# Reading a minibinder's interface with RimI

The starting design is a 66-residue minibinder that sits against a helix and a strand of RimI, the ribosomal protein S18 acetylase.

Target sequence: MEFTIRKAQAEDAELLHQLGRMTYSAHFKHMWVSAEELDAFIDKEYGLIELASSLAASNESWLIAETDKPIGFAKVTWNTPVPDSGMSGALLNKLYLNPEETGKNYGRWMFESIINEARDKREGYLWLEVLGENVRARKFYEAFGMQHIKDIPFITASQQSTLQILGMMI

Starting design: EEISEEKLKRFIEKGKEYAERNYPGYKLTMKLFKDDDGYSLLLFLKDENGDTIFKAFSLLEWEDDD

This is the structural model for those sequences.
Amino acid sequence: MEFTIRKAQAEDAELLHQLGRMTYSAHFKHMWVSAEELDAFIDKEYGLIELASSLAASNESWLIAETDKPIGFAKVTWNTPVPDSGMSGALLNKLYLNPEETGKNYGRWMFESIINEARDKREGYLWLEVLGENVRARKFYEAFGMQHIKDIPFITASQQSTLQILGMMI
Amino acid sequence: EEISEEKLKRFIEKGKEYAERNYPGYKLTMKLFKDDDGYSLLLFLKDENGDTIFKAFSLLEWEDDD
């Protein structure tokens, strides 16, 4: 089975809208106390207007992973300051697969593709934010050599949690 | 268990043949990647405009495909 990653185009907004909403709910709904807050977050992150704007932005890139069908996606924001660190790098905003596609090589291949794109853009650092309680994701990134840099709060009206900033030189 | 040098050379050659057949005119860069799950061949295919398509293959899955 062929595995392909391609750069998303403006025409992919509807695809990302559907795929992003489904994958976020599948992976994270159990971590949210308020269903209303979850829905608002999803609508903000994967709304068609926001996606169209992001797809047109020169400093943001979306990638779509495919086999015989779309199975995942990523978002990267280029040349982004790491909070309170004095460093800047490629921010990996999103890296998601359909739930049935996890536990294969696909996540590792997506991450390798992202590193290659970042190096092509002359980025020297790759970083991300991950929920502290998302142990599976943290272990995945640490296996690539990403290191914990700092904690920042993630606070809503209904709950408090911690985002960990992980990073690596590339 | 242990993968022979000949088997890895054939894997790389299949990747080159795949790129020549399916993406004529693209600039190909390949990387052989090994982790705990085995060998993967990573193909970075760049067109004349500089846009990149990424392809990846697992040694185990590709050898079992005809």

All structures and binding changes here are computed predictions, not experimental observations.

The binder's third strand pairs with the target's backbone at Phe3 and Ile5, while its sheet covers the target helix bearing Arg108, Trp109, Glu112 and Asn116. Every change is in the binder, and each variant is compared with the reference, the best design so far.

## Variant 1

Q: Binder Phe44 packs on target Asn116, Lys55 engages target Glu2 and Thr4, and Phe57 grazes target Glu2 and Trp109. Is weaker binding predicted with Phe44Trp, Lys55Pro and Phe57Met?

A: Yes, much weaker binding is predicted, with no reliable pose. Proline may distort the pairing strand, though this variant cannot separate the changes.

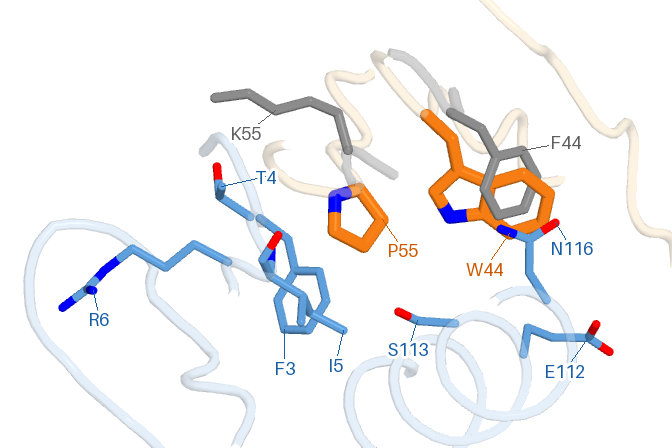
Lys55Pro and Phe44Trp, laid onto the earlier pose near target Thr4 and Asn116, with old side chains gray, new ones orange and target residues blue. Dashes in these pictures mark polar contacts in a single prediction; a bond that most other predictions lack is treated as absent in the text.

## Variant 2

Q: Binder Asp37 forms a salt bridge with target Arg108, Leu42 and Ala56 pack on target Trp109, and Leu42 also meets Glu112. Do Asp37Glu, Leu42Lys and Ala56Met reduce predicted affinity?

A: Yes, predicted affinity drops sharply, and the placement is uncertain. Added charge and bulk beside Trp109 are plausible causes.

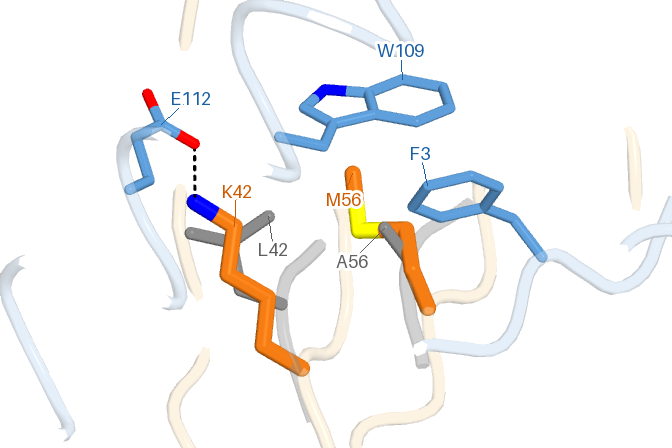
Ala56Met and Leu42Lys beside target Phe3, Trp109 and Glu112.

## Variant 3

Q: Binder Ile53 only brushes target Thr4 and Ile5. What is the call on Ile53Glu: keep, cut or indifferent?

A: Cut; predicted binding worsens. Glutamate grazes target Ile5 and Arg6, which explains little. Isoleucine's preference for strands may matter.

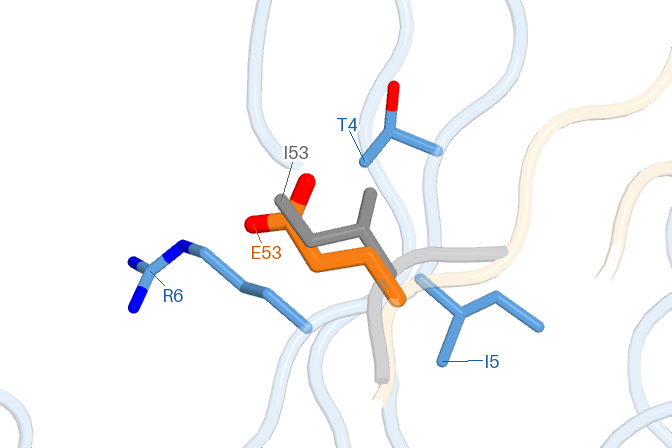
Ile53Glu near target Thr4, Ile5 and Arg6.

## Variant 4

Q: Binder Tyr18 and Lys55 both hold target Glu2, and Phe44 rests on target Asn116. What follows from Tyr18Gln, Phe44Leu and Lys55Arg?

A: Decline, the model predicts. Arginine preserves the charge, but without a dependable pose the cause stays unclear.

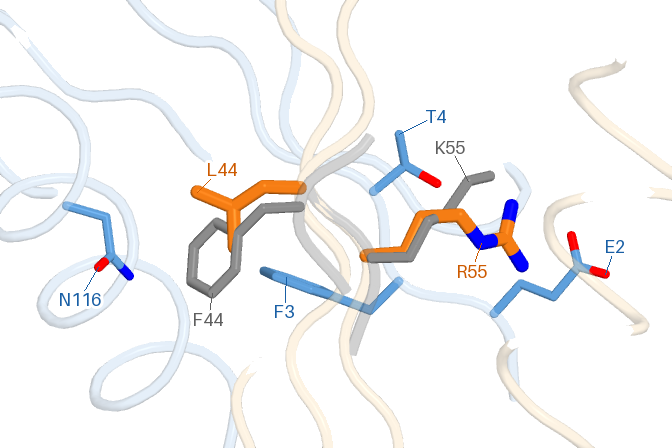
Lys55Arg and Phe44Leu with target Glu2, Thr4 and Asn116.

## Variant 5

Q: Binder Leu42 packs on target Trp109 and Glu112, Phe54 on target Phe3, Ile5, Trp109 and Ser113, and Asp65 skims target Met1. Is my colleague right that Leu42His, Phe54Ile and Asp65Val weaken modelled binding?

A: The prediction agrees, and offers no trustworthy pose. Losing the broad ring at 54 or adding polarity at 42 could each contribute.

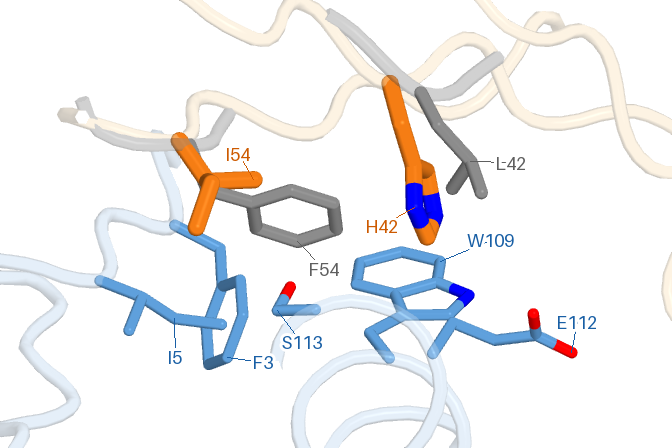
Phe54Ile and Leu42His near target Phe3, Ile5, Trp109 and Glu112.

## Variant 6

Q: Binder Tyr18 hydrogen-bonds to target Glu2, Leu42 meets target Trp109 and Glu112, and Leu60 has no lasting contact. Is a variant with Tyr18Trp, Leu42Glu and Leu60Asp expected to out-bind the reference?

A: No, it is predicted to fall short, and its position is unresolved. Glutamate at 42 might be repelled by Glu112.

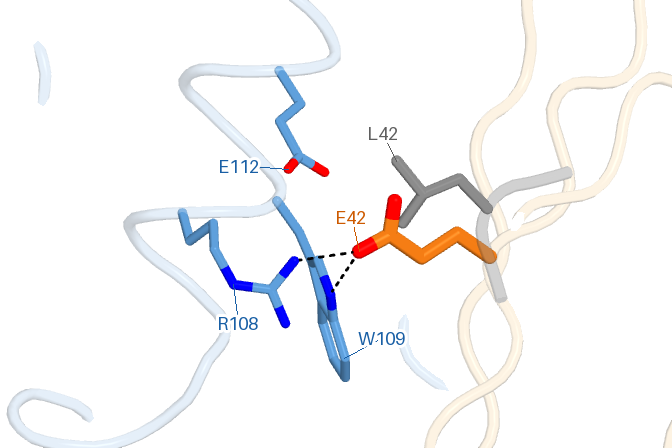
Leu42Glu beside target Arg108, Trp109 and Glu112.

## Variant 7

Q: Binder Phe33 packs on target Glu112. Is Phe33Leu expected to bind less well than the reference?

A: No, better binding is expected, and this becomes the reference. Leucine packs on target Arg108 as well as Glu112. The smaller side chain may fit their aliphatic stems better than a rigid ring.

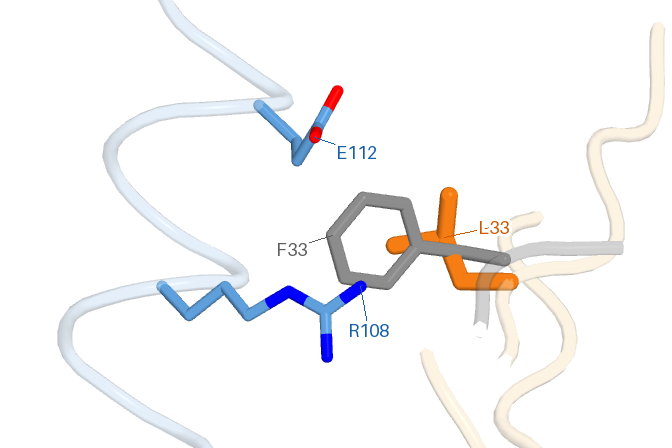
Phe33Leu with target Arg108 and Glu112.

## Variant 8

Q: Binder Phe54 pairs backbones with target Ile5 and packs on Phe3, Ile5, Trp109 and Ser113. Does Phe54Tyr reduce computed affinity?

A: No, predicted affinity increases, so Tyr54 joins Leu33 in the reference. The ring stays on Ile5 and Ser113 but trades Phe3 and Trp109 for target Asn116 and Glu117, hydrogen-bonding to both. Binder Leu42 also leaves Trp109. The hydroxyl probably suits this boundary between nonpolar and polar surface.

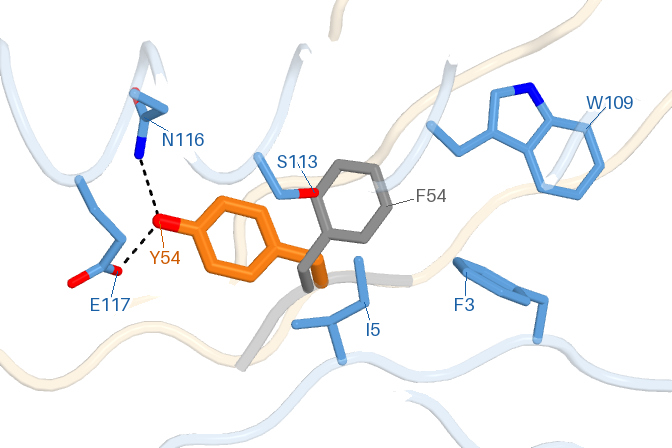
Phe54Tyr among target Ile5, Trp109, Ser113, Asn116 and Glu117.

## Variant 9

Q: Binder Lys31 forms a salt bridge with target Glu112 but lies near positively charged Arg119. Leu33 packs on Glu112, and Asp51 grazes target Lys7. Keep, cut or indifferent on Lys31His, Leu33Ala and Asp51Glu?

A: Cut; modelled binding worsens. Glu51 gains a salt bridge with Lys7, but His31 and Ala33 make no stable contact. Releasing Glu112 probably outweighs the gain.

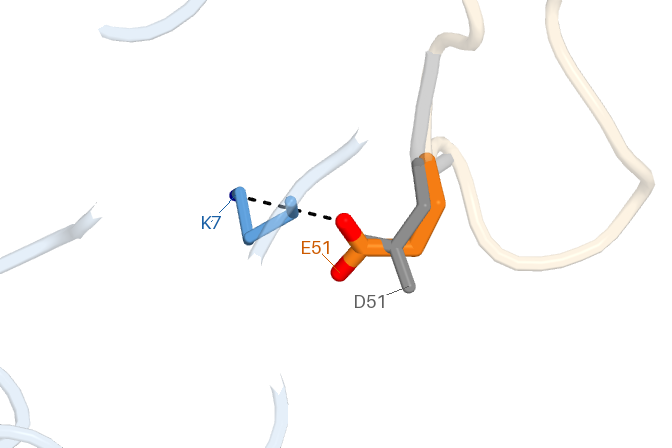
Asp51Glu beside target Lys7.

## Variant 10

Q: Binder Ala56 pairs backbones with target Phe3 and packs on Trp109. What verdict describes the consequence of Ala56Leu?

A: Decline, and a steep one in the prediction. Leucine keeps those contacts and adds packing on Phe3, while binder Asp35 gains a hydrogen bond to target Asn105. However, binder Ser40 loses its hydrogen bond to Trp109, and Leu33 leaves Glu112. The bulk probably displaces the sheet.

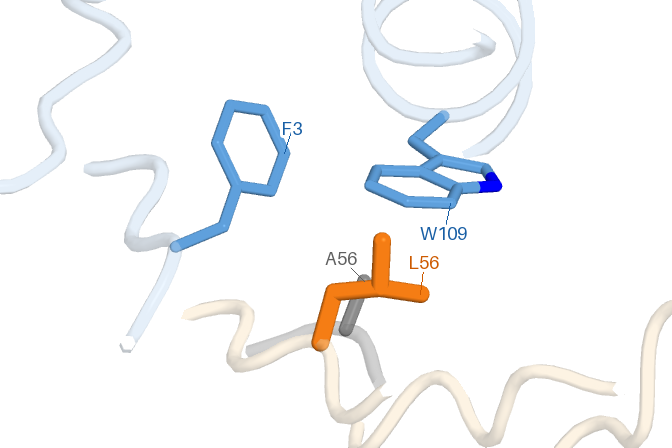
Ala56Leu with target Phe3 and Trp109.

## Variant 11

Q: Binder Phe44 packs on target Asn116. Is it true, as my colleague thinks, that Phe44Ser is predicted to bind more poorly?

A: No, predicted binding is comparable, and the reference stands. Serine hardly reaches Asn116, suggesting that the ring contributes little.

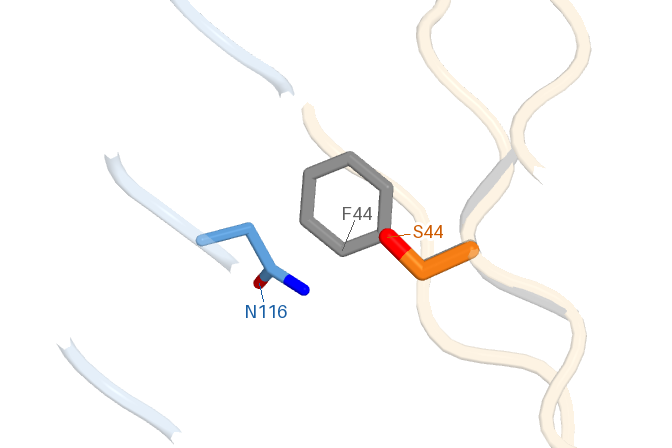
Phe44Ser near target Asn116.

## Variant 12

Q: Binder Ser58 lies against target Trp109. Is Ser58Ile predicted to out-bind the reference?

A: No, the model gives a tie, so serine stays. Isoleucine also packs on Trp109, and binder Leu33's contact with target Arg108, which comes and goes, reappears. Extra nonpolar bulk here apparently buys nothing.

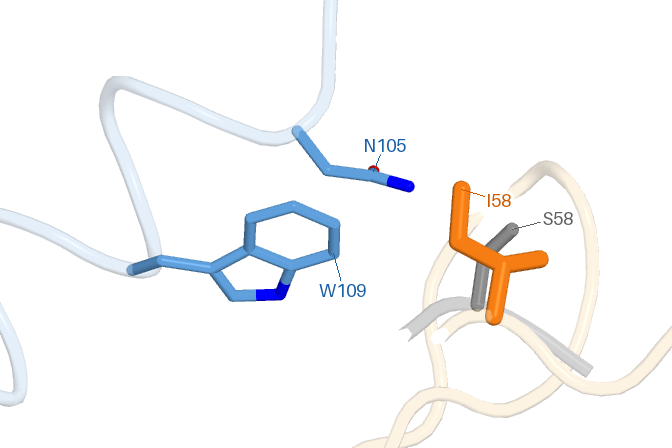
Ser58Ile beside target Asn105 and Trp109.

## Variant 13

Q: Binder Tyr54 packs on target Ile5, Ser113, Asn116 and Glu117, hydrogen-bonding to the last two. Is weaker binding expected with Tyr54Arg?

A: Yes, weaker binding is predicted. Arginine forms salt bridges with target Glu117 and Asp120, and binder Leu42 regains Trp109, but packing on Ile5 and Asn116 disappears. Charge pairs seem a poor substitute for the ring's fit.

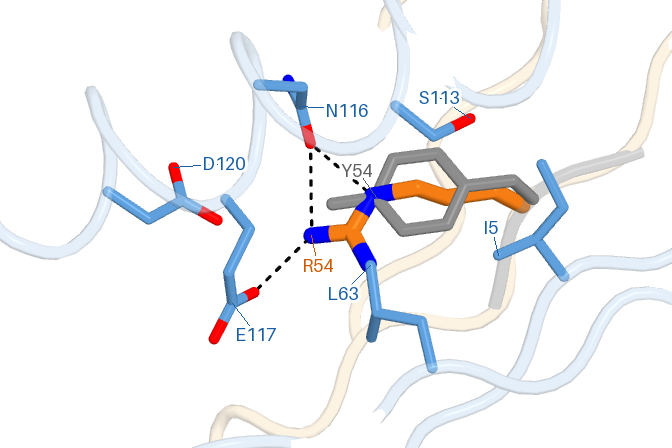
Tyr54Arg among target Ile5, Ser113, Asn116, Glu117 and Asp120.

## Variant 14

Q: Binder Tyr18 touches target Glu2, Leu42 target Glu112, and Phe44 target Asn116. Do Tyr18Thr, Leu42Arg and Phe44Ser reduce predicted affinity?

A: Yes, computed affinity falls greatly. Thr18 and Ser44 lose contact, though binder Lys55 and Phe57 now pack on Glu2. Arg42 packs on target Trp109 and forms a salt bridge with Glu112, which binder Lys31 and Leu33 release. Since Phe44Ser alone is tolerated, the other changes are likelier causes.

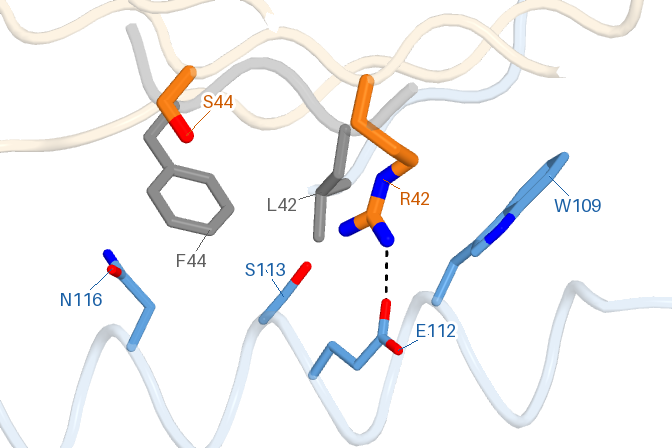
Leu42Arg and Phe44Ser near target Trp109, Glu112 and Asn116.

## Variant 15

Q: Binder Lys55 forms a salt bridge with target Glu2 and a hydrogen bond with Thr4. What is the call on Lys55Pro alone?

A: Cut; predicted binding is far worse, with no credible pose. Proline removes lysine's side chain and probably bends the strand between the backbone-paired positions 54 and 56.

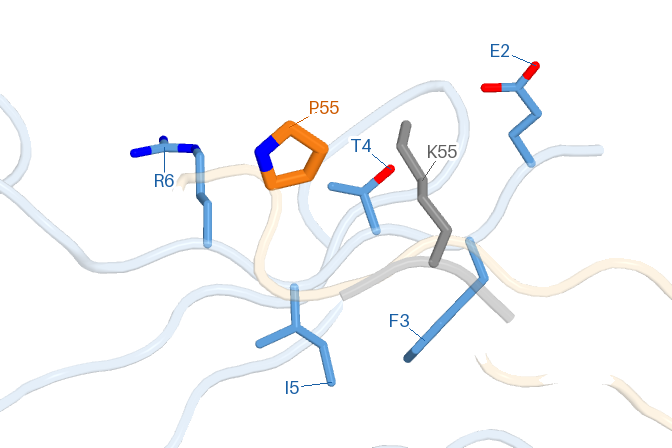
Lys55Pro, laid onto the earlier pose beside target Glu2, Phe3, Thr4 and Ile5.

## Variant 16

Q: Binder Phe44 meets target Asn116, Ile53 brushes target Thr4 and Ile5, and Ala56 sits against target Phe3 and Trp109. What do Phe44Asp, Ile53Leu and Ala56Lys bring?

A: Decline; the predicted loss is large and the arrangement uncertain. A long, charged residue at 56 is a natural suspect, given how leucine fares there.

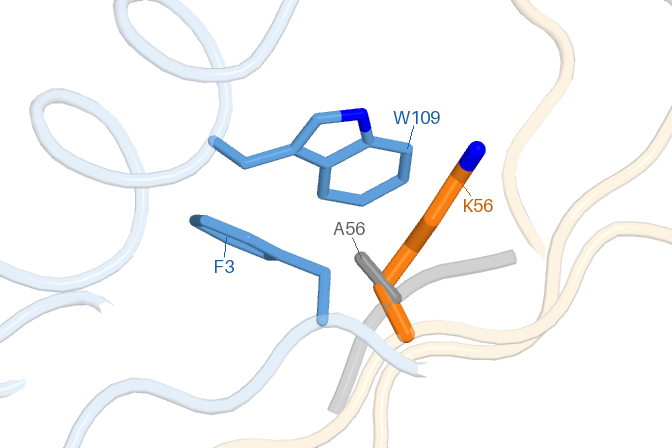
Ala56Lys with target Phe3 and Trp109.

## Variant 17

Q: Binder Tyr18 packs on target Glu2 and hydrogen-bonds to it. My colleague thinks Tyr18Phe is predicted to bind more poorly; do you agree?

A: No, expected binding is comparable, and tyrosine stays. Phenylalanine retains the packing without the hydrogen bond, so the hydroxyl seems dispensable.

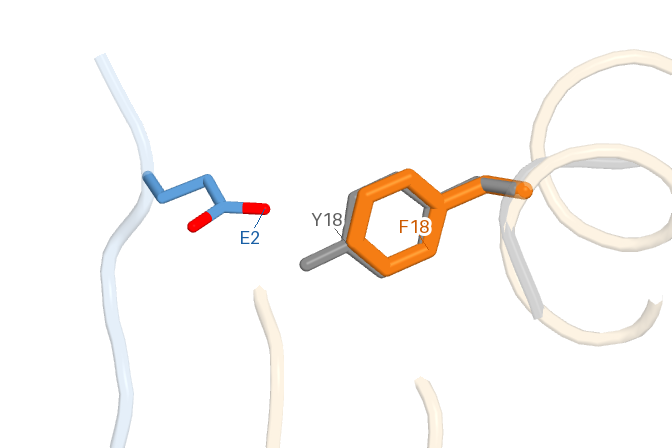
Tyr18Phe beside target Glu2.

## Variant 18

Q: Binder Ile3 has no lasting contact, Leu42 packs on target Glu112, and Ser58 on target Trp109. Is a variant with Ile3Val, Leu42Met and Ser58Asp expected to out-bind the reference?

A: Yes, it is predicted to, and all three changes enter the reference. Met42 reaches both Trp109 and Glu112, Asp58 trades Trp109 for a hydrogen bond to target Asn105, and Val3 stays off the interface. Flexible nonpolar packing and the new polar contact may both help, but no change is tested alone.

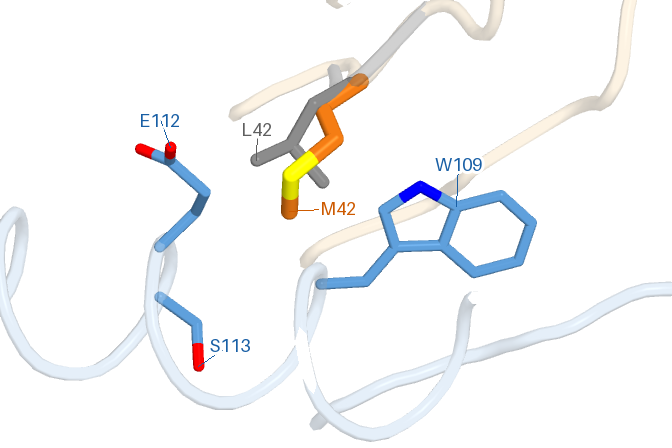
Leu42Met near target Trp109, Glu112 and Ser113.

## Variant 19

Q: Binder Phe44 packs on target Asn116, Ile53 skims target Thr4 and Ile5, and Tyr54 spans target Ile5, Ser113, Asn116 and Glu117. Is weaker binding predicted with Phe44Met, Ile53Met and Tyr54Arg?

A: Yes, much weaker binding is predicted. Met44 packs on Asn116, Met53 on Thr4, and binder Met42 gains Ser113. Arg54 forms salt bridges with Glu117 and target Asp120 but stops packing on Ile5, while binder Lys46 loses Asp120. Tyr54Arg probably contributes, since it also fares worse alone.

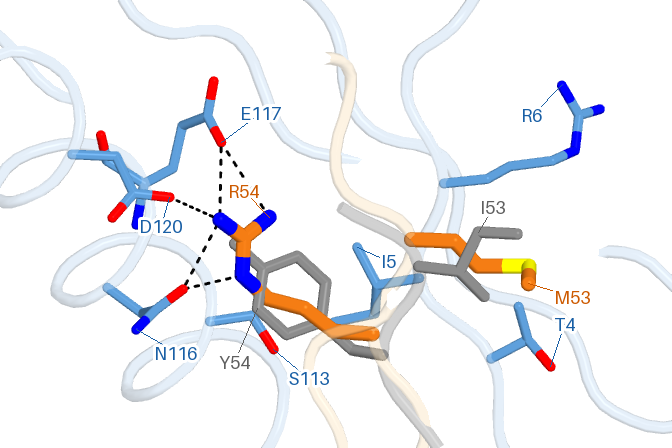
Tyr54Arg and Ile53Met near target Thr4, Ile5, Glu117 and Asp120.

## The resulting design

Variant 18 is the best overall, carrying Ile3Val, Phe33Leu, Leu42Met, Phe54Tyr and Ser58Asp. It is predicted to bind far better than the start, with a confidently modelled interface.

Final design: EEVSEEKLKRFIEKGKEYAERNYPGYKLTMKLLKDDDGYSLMLFLKDENGDTIYKAFDLLEWEDDD

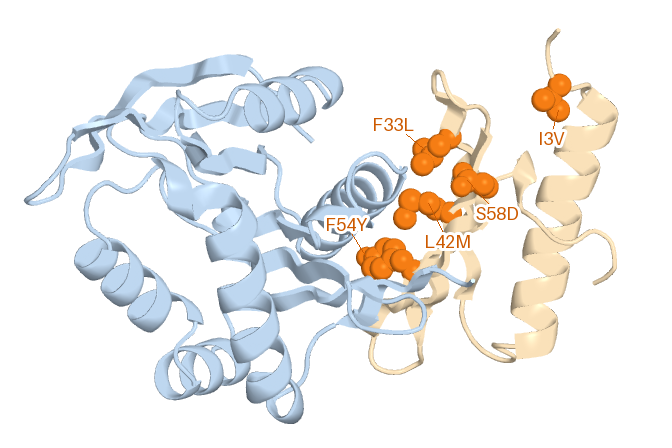
The whole final complex, with the target pale blue, the binder pale orange and side chains that differ from the start as orange spheres.

## What RimI wants from a binder

The predictions favor an undistorted binder strand at 54 to 56, paired with target Phe3 and Ile5. They prefer tyrosine at 54, combining packing with hydrogen bonds to target Asn116 and Glu117, and a small alanine at 56 against Trp109. Lys55 supplies a partner for target Glu2.

Over the target helix, they favor leucine at 33 and a nonpolar residue such as methionine at 42. Binder Lys31, Asp35 and Lys46 complement target Glu112, Arg108 and Asp120 respectively, while Ser40 and Asp58 hydrogen-bond to target Trp109 and Asn105, though none of these contacts is tested alone. The ring at 44 and the hydroxyl at 18 appear optional.

The predictions argue against proline at 55, bulk at 56, arginine at 54 and glutamate at 53. Polar or charged residues at 42 are also suspect, although they appear only alongside other changes.